# Reading Mutations at a Nanobody Interface

The target was a probable nicotinate-nucleotide adenylyltransferase from Pseudomonadota, a member of an enzyme family involved in making NAD. Its binding site spanned helices, strands and loops, with a mixture of charged, polar and nonpolar groups.

Target sequence: MSKPLGILGGTFDPIHYGHLRPAQEVLRALDLAEVRVVPAANPPHRRAPLATAVQRLRMAELAVGEFPGLRVDDREIKRGGPSYTVLTLASLREELGDRPLCLLLGLDAFEGLESWHQWQRLPELAHIVVMTRPGWSLPAAEDLPTWARGRLAPAAGDLALASAGKLYFQTVTPQDISATRIREAIARSEPVDGLLPPAVLGYLRANRIYLNREN

Starting nanobody (VHH) sequence: EVQLLESGGGEVQPGGSLRLSCAASGFTIKISRMSWYRQAPGKQREWVSYIRSGGRTGYAESVKGRFTISRDNAKNTLYLQMSSLRAEDTAVYYCAKRYVPGGGDDDDLLIPVWGQGTLVTVKP

In silico complex, binder last:
């Protein structure tokens, strides 16, 4: 089979190194062909993003220029409507056939996965790769929900052997960075250097994004 | 879908103990991030404690050492064991589940799922 393709969905309001660095670590650790960075149009389960979808897409495009192997996929923004991961994965499966897909989730996102729209279809469409920090302990198999039992991959290499259906936990380097911290710092005219790529910061400043806005 | 039902509240003397329960349905509590919040009369809702999928816990400073968060995976139930209760602990206590985007951002724009709450009254 072809090398697996990673999928990193998110609101990206804005995209920052807390998204980019773990994704690049997973790209390397799992020997992925690339990671598709997929900005949401209308993210479910939250109030509307402060930056527009076009702005968030542009920031993602600028950000991946610093990260070989990451590239932006605008399919959710082009599709419109609620940004359900199941629809994104279904369209990627249609495009890519039986190529192994890895849906990359932060641990917090995994902890909420059973509340996502049509979440039971996700393991049928992709592998689920959960990015964890050092010191996190994998639950014993009997403590996993029924849908996850029997899906644990014993090694990263097993993700290349099937198109979907595995669950894998990948330790990544923790990043103490959040979109909220960045937005608040910009609103207060505080420095954000080192939290996100300089090209993204330049775009934010040129377009006056997050200045004294609270919507 | 996701539903949370708190119970176990009541009246208690100062220094007393109570255990609150939160029955969860529609998801697997063992692998979820769960929290307790409380709201005293006339005050804003405040965070009390959390437990994460790996078992890590955290507590607000005002309750640290007196309250213990735990869960029973077989019953899909979250608990808050409260001891050494004080008058200022009087509040409606809420169980909460949070959603986080795929990129892992914890964000003040997220909308948690709340239970209906259970009242704890610590007598003066």
């Amino acid at each position: 089979m072809s090398k697996p393709l990673g999928i990193l969905g998110g609101t990206f309001d804005p995209i920052h190194y807390g998204h980019l660095r773990p994704a690049q670590e997973v790209l390397r650790a799992l020997d992925l062909a690339e990671v598709r960075v997929v900005p949401a149009a209308n993210p479910p389960h939250r109030r509307a993003p402060l930056a527009t979808a076009v702005q968030r897409l542009r920031m993602a495009e600028l950000a991946v220029g610093e990260f070989p192997g990451l590239r932006v996929d605008d399919r959710e923004i082009k599709r419109g409507g609620p940004s359900y991961t199941v629809l994104t994965l279904a369209s990627l499966r249609e495009e890519l056939g039986d190529r192994p897909l890895c849906l990359l989730l932060g641990l917090d996102a995994f902890e909420g996965l059973e509340s996502w729209h049509q979440w039971q279809r996700l393991p049928e469409l992709a592998h689920i790769v959960v990015m964890t920090r050092p010191g996190w302990s994998l639950p014993a198999a009997e403590d996993l929900p029924t849908w996850a039992r029997g899906r644990l991959a014993p090694a990263a290499g097993d993700l290349a052997l099937a198109s979907a259906g595995k669950l894998y936990f990948q330790t990544v380097t923790p990043q103490d960075i959040s979109a909220t911290r960045i937005r608040e710092a910009i609103a207060r005219s505080e420095p954000v250097d080192g939290l996100l790529p300089p090209a993204v910061l330049g775009y934010l400043r040129a377009n006056r994004i997050y200045l004294n806005r609270e919507n | 879908e996701v539903q949370l039902l708190e119970s176990g509240g009541g009246e208690v003397q100062p220094g007393g103990s109570l255990r609150l329960s939160c029955a969860a349905s529609g998801f697997t509590i063992k692998i979820s991030r769960m929290s307790w919040y409380r709201q005293a009369p006339g005050k804003q809702r405040e965070w009390v404690s959390y437990i994460r999928s790996g078992g890590r816990t955290g507590y607000a400073e005002s309750v640290k050492g007196r309250f213990t968060i735990s869960r029973d995976n077989a019953k899909n139930t979250l608990y808050l064991q409260m001891s050494s209760l004080r008058a200022e602990d009087t509040a409606v206590y809420y169980c909460a589940k949070r959603y986080v985007p795929g990129g892992g951002d914890d964000d003040d724009l997220l909308i948690p799922v709340w239970g209906q709450g259970t009242l704890v009254t610590v007598k003066p």

All structures and effects described here were model predictions, and none was tested experimentally. Residues are numbered sequentially along each chain, not by an antibody scheme. Each variant carried one binder mutation and was compared with the incumbent, the best design up to that point.

## 1. Glycine 54 to serine

Binder Gly54, in CDR2, lightly brushed target Trp136 and Ser137. With serine there, the variant was predicted to bind worse, so glycine stayed. The complex could not be modelled reliably, which left no contacts to explain the loss.

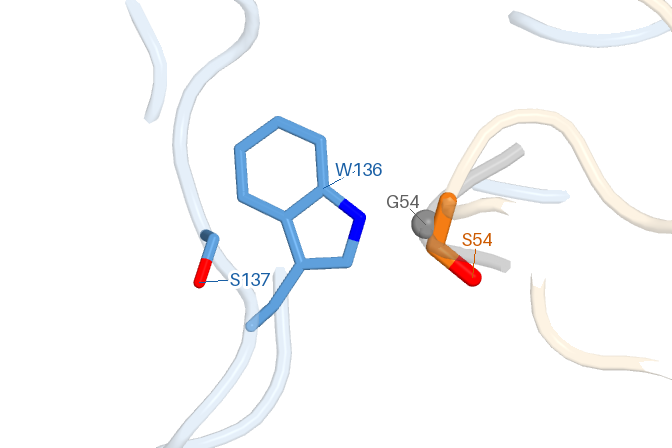
Glycine 54 (gray) to serine (orange), with target Trp136 and Ser137 in blue. Only one of the repeated predictions is pictured each time, with dashes for its possible hydrogen bonds; only those that persist from model to model count as bonds in the text.

## 2. Glycine 102 to aspartate

In CDR3, Gly102 made only glancing contact with target Trp116. Predicted binding was far stronger with aspartate, and this variant became the incumbent.

Asp102 rested against target Tyr84 and Trp116 and hydrogen-bonded to the Thr85 side chain and the backbones of Thr85 and His117. Elsewhere, binder Asp108 traded a salt bridge with target Arg183 for a hydrogen bond to target Thr11. The gain probably came from anchoring the loop, since a carboxylate readily accepts hydrogen bonds from hydroxyls and backbone amides.

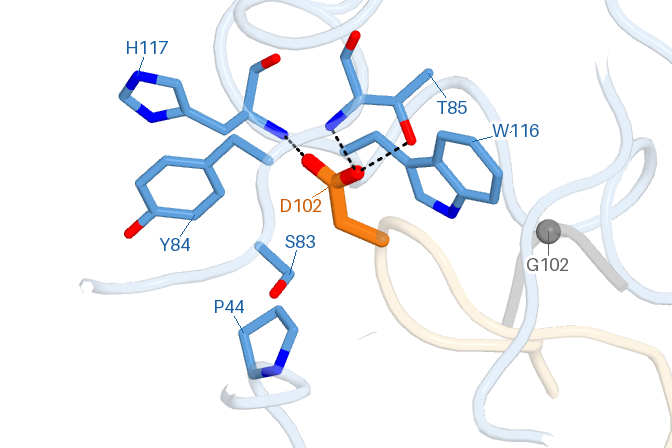
Glycine 102 to aspartate near target Tyr84, Thr85, Trp116 and His117, with the old binder overlaid on the new pose.

## 3. Lysine 30 to serine

Lys30 of CDR1 lay against target Asp143. The serine variant scored far above the incumbent and replaced it.

Ser30 kept that contact and added a hydrogen bond to the Asp143 backbone, while binder framework residue Asn73 gained packing and a hydrogen bond with the same aspartate. Lysine had formed no salt bridge despite its opposite charge, and the shorter side chain may have let the surfaces fit more closely.

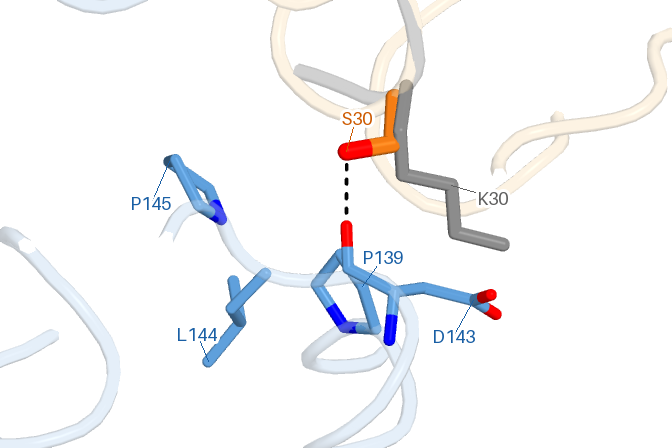
Lysine 30 to serine, beside target Pro139, Asp143, Leu144 and Pro145.

## 4. Isoleucine 111 to valine

Ile111 in CDR3 had no consistent contact with the target. Shortening it to valine left predicted binding unchanged, and the incumbent stood. Val111 only grazed target Arg46, suggesting a peripheral position where one methyl group mattered little.

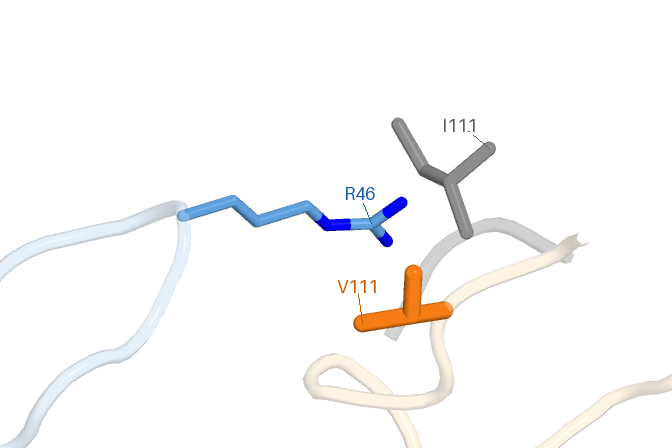
Isoleucine 111 to valine, with target Arg46.

## 5. Aspartate 105 to asparagine

Asp105 in CDR3 touched target Gly10 and His19 and hydrogen-bonded to the Thr11 backbone. Asparagine scored level with the incumbent and was not kept. The neutral amide bonded instead to the backbones of target Gly9 and Gly106, so one set of polar contacts apparently substituted for another.

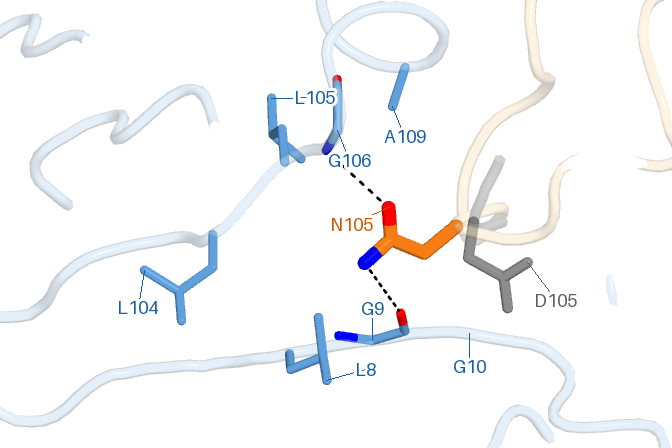
Aspartate 105 to asparagine, near target Gly9, Gly10 and Gly106.

## 6. Serine 32 to glycine

Ser32 in CDR1 scarcely reached target Glu111. Removing its side chain made no appreciable difference to predicted binding, and serine remained. Glycine made the same faint contact, which suggested that the hydroxyl had contributed little.

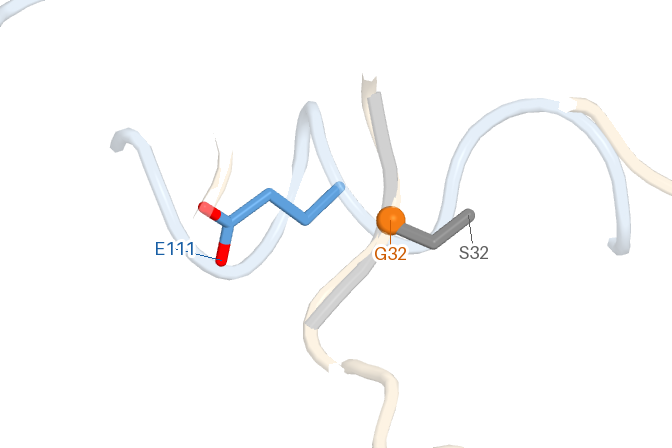
Serine 32 to glycine, beside target Glu111.

## 7. Proline 101 to glycine

Pro101 of CDR3 leaned on target His45. The glycine variant was predicted to bind about as well and was set aside. Gly101 merely skimmed target His45 and Trp116, while binder Asp107 moved a hydrogen bond from target His16 to Thr180. Rearrangement along the loop may have offset the lost packing.

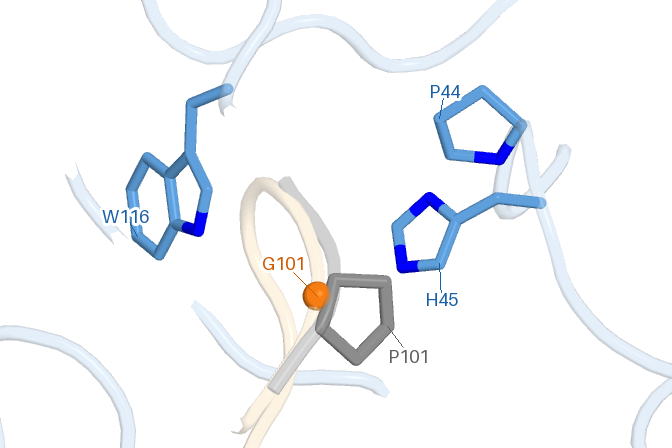
Proline 101 to glycine, with target Pro44, His45 and Trp116.

## 8. Threonine 28 to isoleucine

Thr28 in CDR1 hydrogen-bonded to target Glu114 through both backbone and side chain, and sat against target Pro145. Isoleucine reduced predicted binding, so threonine was retained.

Ile28 preserved the backbone bond and the proline contact but lost the side-chain bond. Both residues branch at the beta carbon, but only threonine offers a hydroxyl to the glutamate, making its removal the likely cause.

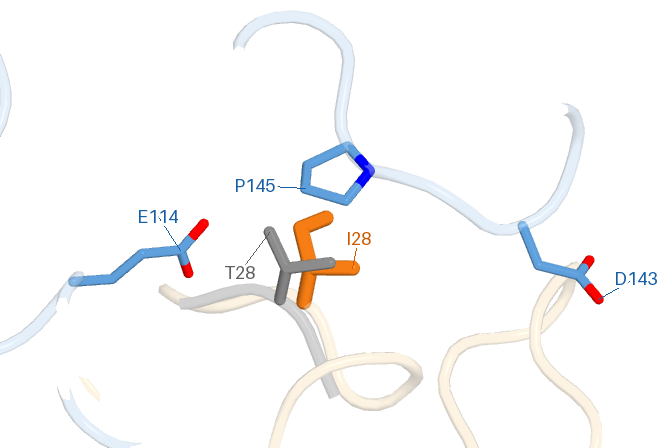
Threonine 28 to isoleucine, near target Glu114, Asp143 and Pro145.

## 9. Glycine 103 to proline

Gly103 in CDR3 made faint contacts with target Gly10, Thr11, Ser83 and Thr85. The proline variant scored below the incumbent and was dropped.

Pro103 packed against target Gly10 and Ala40, but binder Asp105 and Leu109 lost their packing with target His19 and Asp108, respectively. Proline restricts backbone angles and lacks an amide hydrogen, so it may have disturbed the surrounding loop.

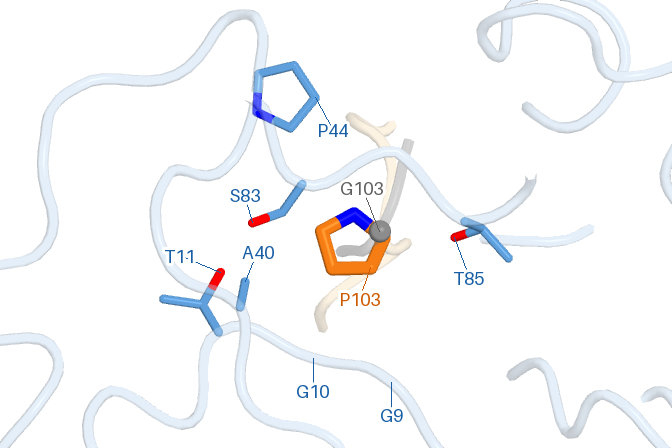
Glycine 103 to proline, among target Gly10, Thr11, Ala40, Ser83 and Thr85.

## 10. Aspartate 108 to asparagine

The binder's Asp108, in CDR3, hydrogen-bonded to target Thr11. Predicted binding was unchanged with asparagine, and the incumbent held. Asn108 made the same bond, which evidently needed no charge, while binder Asp107 gained a salt bridge with target Arg183.

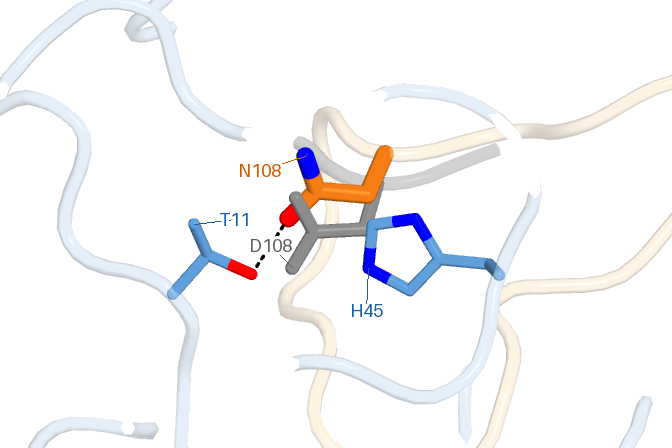
Binder aspartate 108 to asparagine, with target Thr11 and His45.

## 11. Aspartate 102 to glutamate

Asp102 linked CDR3 to target Tyr84, Thr85, Trp116 and His117. The longer glutamate scored about the same, so aspartate stayed. Glu102 reproduced those contacts and also reached target Pro44, although binder Val100 lost its backbone hydrogen bond to target Trp116. The site seemed to accommodate a carboxylate at either length.

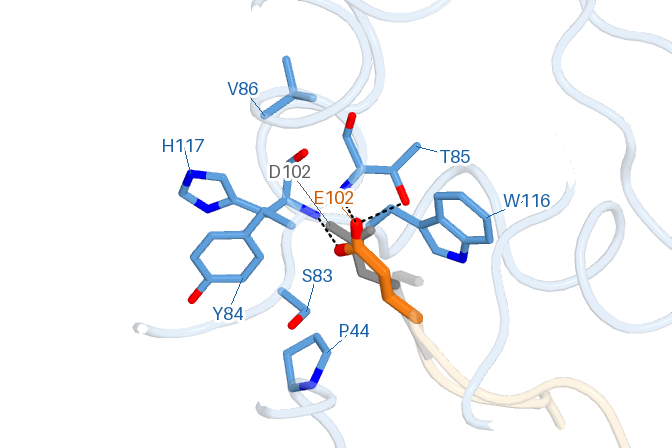
Aspartate 102 to glutamate, among target Pro44, Tyr84, Thr85, Trp116 and His117.

## 12. Aspartate 106 to phenylalanine

Asp106 in CDR3 pressed against the target's Asp108, bringing two negative charges together. Phenylalanine neither improved nor reduced predicted binding and was not adopted.

The ring only brushed target His16, Asp108, Ile177 and Ser178, and binder Asp105 lost contacts with target Thr11 and His19. Those losses may have cancelled any relief from repulsion.

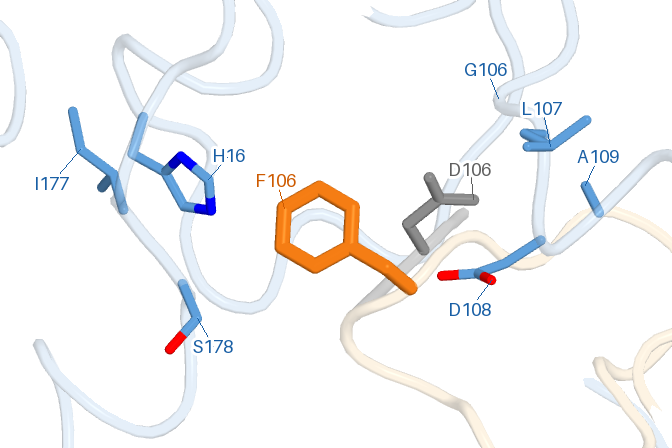
Aspartate 106 to phenylalanine, near target His16, Asp108, Ile177 and Ser178.

## 13. Glycine 104 to valine

Gly104 of CDR3 lay just within reach of target Gly9 and Gly10. Valine scored on a par with the incumbent, which was retained. The new side chain made only marginal contact with target His45, and other contacts were both gained and lost. The added bulk apparently found no pocket to fill.

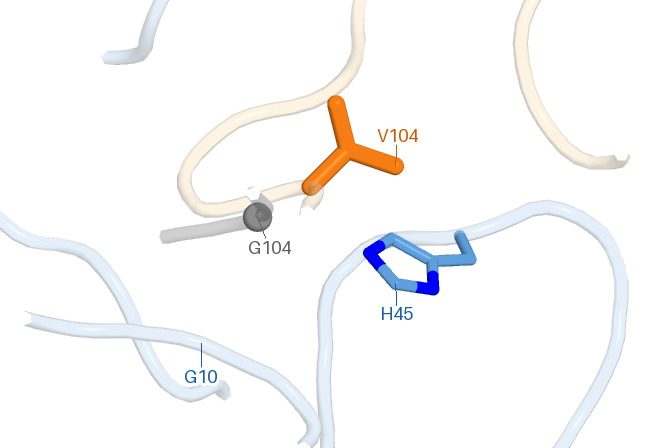
Glycine 104 to valine, with target Gly10 and His45.

## 14. Aspartate 106 to asparagine

Binder Asp106 still sat against the like-charged target Asp108. With asparagine, predicted binding held steady, and the mutation was not carried forward. Asn106 packed against target Gly106 and Asp108 and hydrogen-bonded to the backbones of target Asp108 and Ala109. These contacts looked favorable and did not explain the lack of improvement.

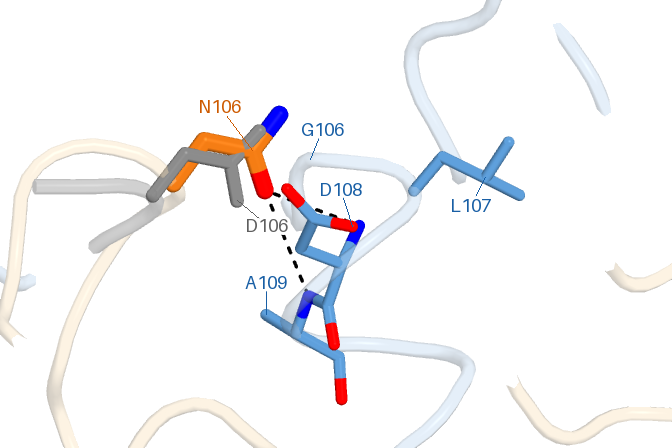
Binder aspartate 106 to asparagine, beside target Gly106, Leu107, Asp108 and Ala109.

## 15. Serine 53 to phenylalanine

Ser53 in CDR2 contacted target Glu111 with its hydroxyl, and its backbone hydrogen-bonded to target Glu111 and Trp136. The phenylalanine variant was predicted to bind better and became the incumbent.

Phe53 kept both backbone bonds and settled among target Leu107, Phe110, Glu111, Trp136, Pro139, Leu144 and Phe169. Burying an aromatic ring in this largely hydrophobic pocket probably outweighed the loss of the hydroxyl's hydrogen bond.

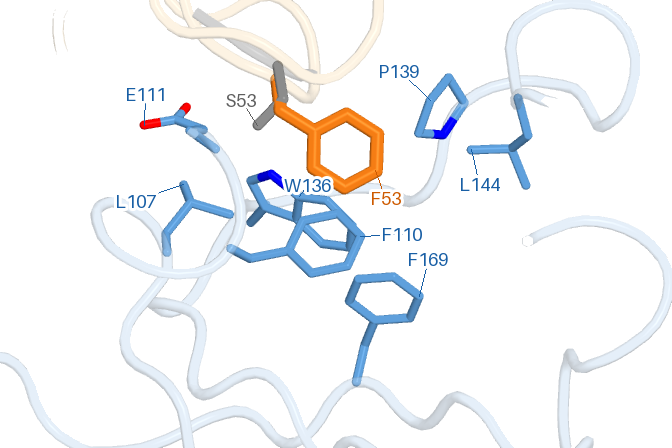
Serine 53 to phenylalanine, among target Leu107, Phe110, Glu111, Trp136, Pro139, Leu144 and Phe169.

## 16. Aspartate 106 to asparagine, alongside Phe53

In the new incumbent, Asp106 of CDR3 only grazed target Asp108. Asparagine again scored about the same, leaving aspartate in place. Asn106 packed against that target residue, and binder Gly103 gained hydrogen bonds to target Gly10 and Thr85. However, binder Asp105 lost contacts with target Thr11, Phe12 and His19, plausibly making an even trade.

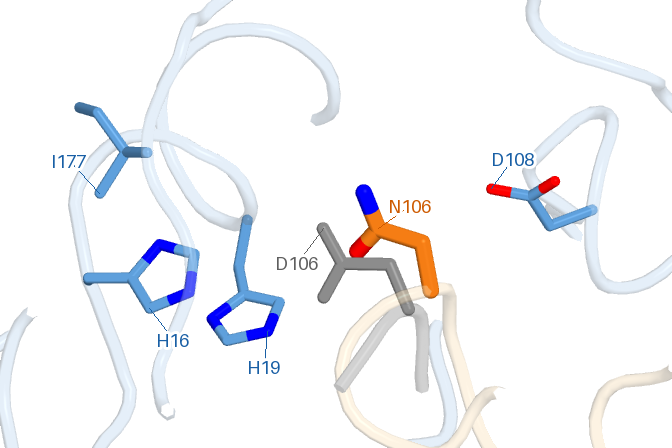
Aspartate 106 to asparagine, with target His16, His19, Asp108 and Ile177.

## 17. Glycine 54 to threonine

Gly54, now next to Phe53 in CDR2, lightly touched target Trp136, Ser137 and Pro139. Predicted binding was weaker with threonine, and glycine was kept.

Thr54 packed against target Leu107 and Trp136, but binder Phe53 lost its backbone hydrogen bond to Trp136. Because serine had also fared worse here, the turn may have depended on glycine's small size or backbone freedom.

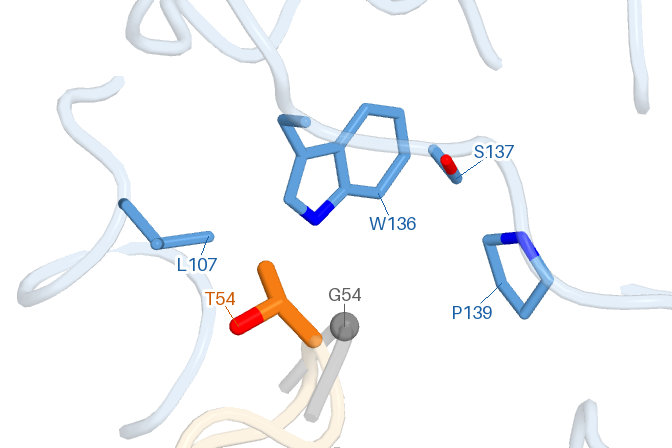
Glycine 54 to threonine, near target Leu107, Trp136, Ser137 and Pro139.

## The resulting design and the target's preferences

The best design was variant 15, which combined glycine 102 to aspartate, lysine 30 to serine and serine 53 to phenylalanine. It was predicted to bind far better than the start, and its interface was modelled with confidence.

Final sequence: EVQLLESGGGEVQPGGSLRLSCAASGFTISISRMSWYRQAPGKQREWVSYIRFGGRTGYAESVKGRFTISRDNAKNTLYLQMSSLRAEDTAVYYCAKRYVPDGGDDDDLLIPVWGQGTLVTVKP

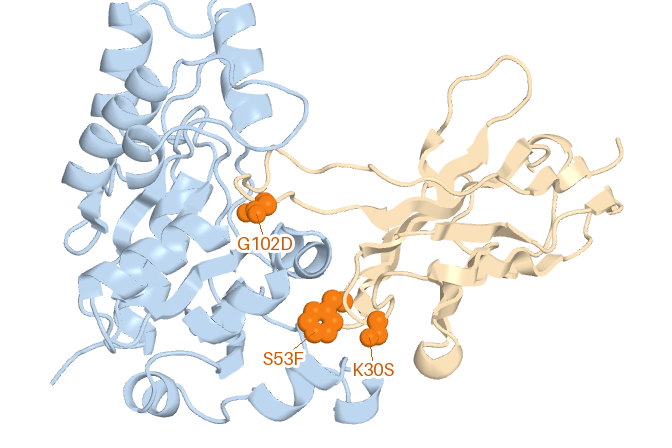
The final complex, with the target pale blue, the binder pale orange and the side chains that differ from the start as orange spheres.

The predictions favored an anchor in each binder CDR. In CDR1, that meant small hydroxyl-bearing residues: Thr28 for target Glu114 and Ser30 for the backbone of target Asp143. In CDR2, it meant an aromatic ring at position 53 to fill the hydrophobic pocket. In CDR3, it meant aspartate or glutamate at position 102, bonding to target Thr85 and His117. Salt bridges also joined binder Arg33 and Arg52 to the acidic patch of target Asp108 and Glu111, and binder Asp107 to target Arg183, though no variant tested their importance.

Binder positions 32, 101, 104, 105, 106, 108 and 111 tolerated the mutations tried without predicted benefit. The models argued against a long lysine at position 30, losing the hydroxyl at 28, and replacing Gly54 with serine or threonine or Gly103 with proline, even where the replacement added packing.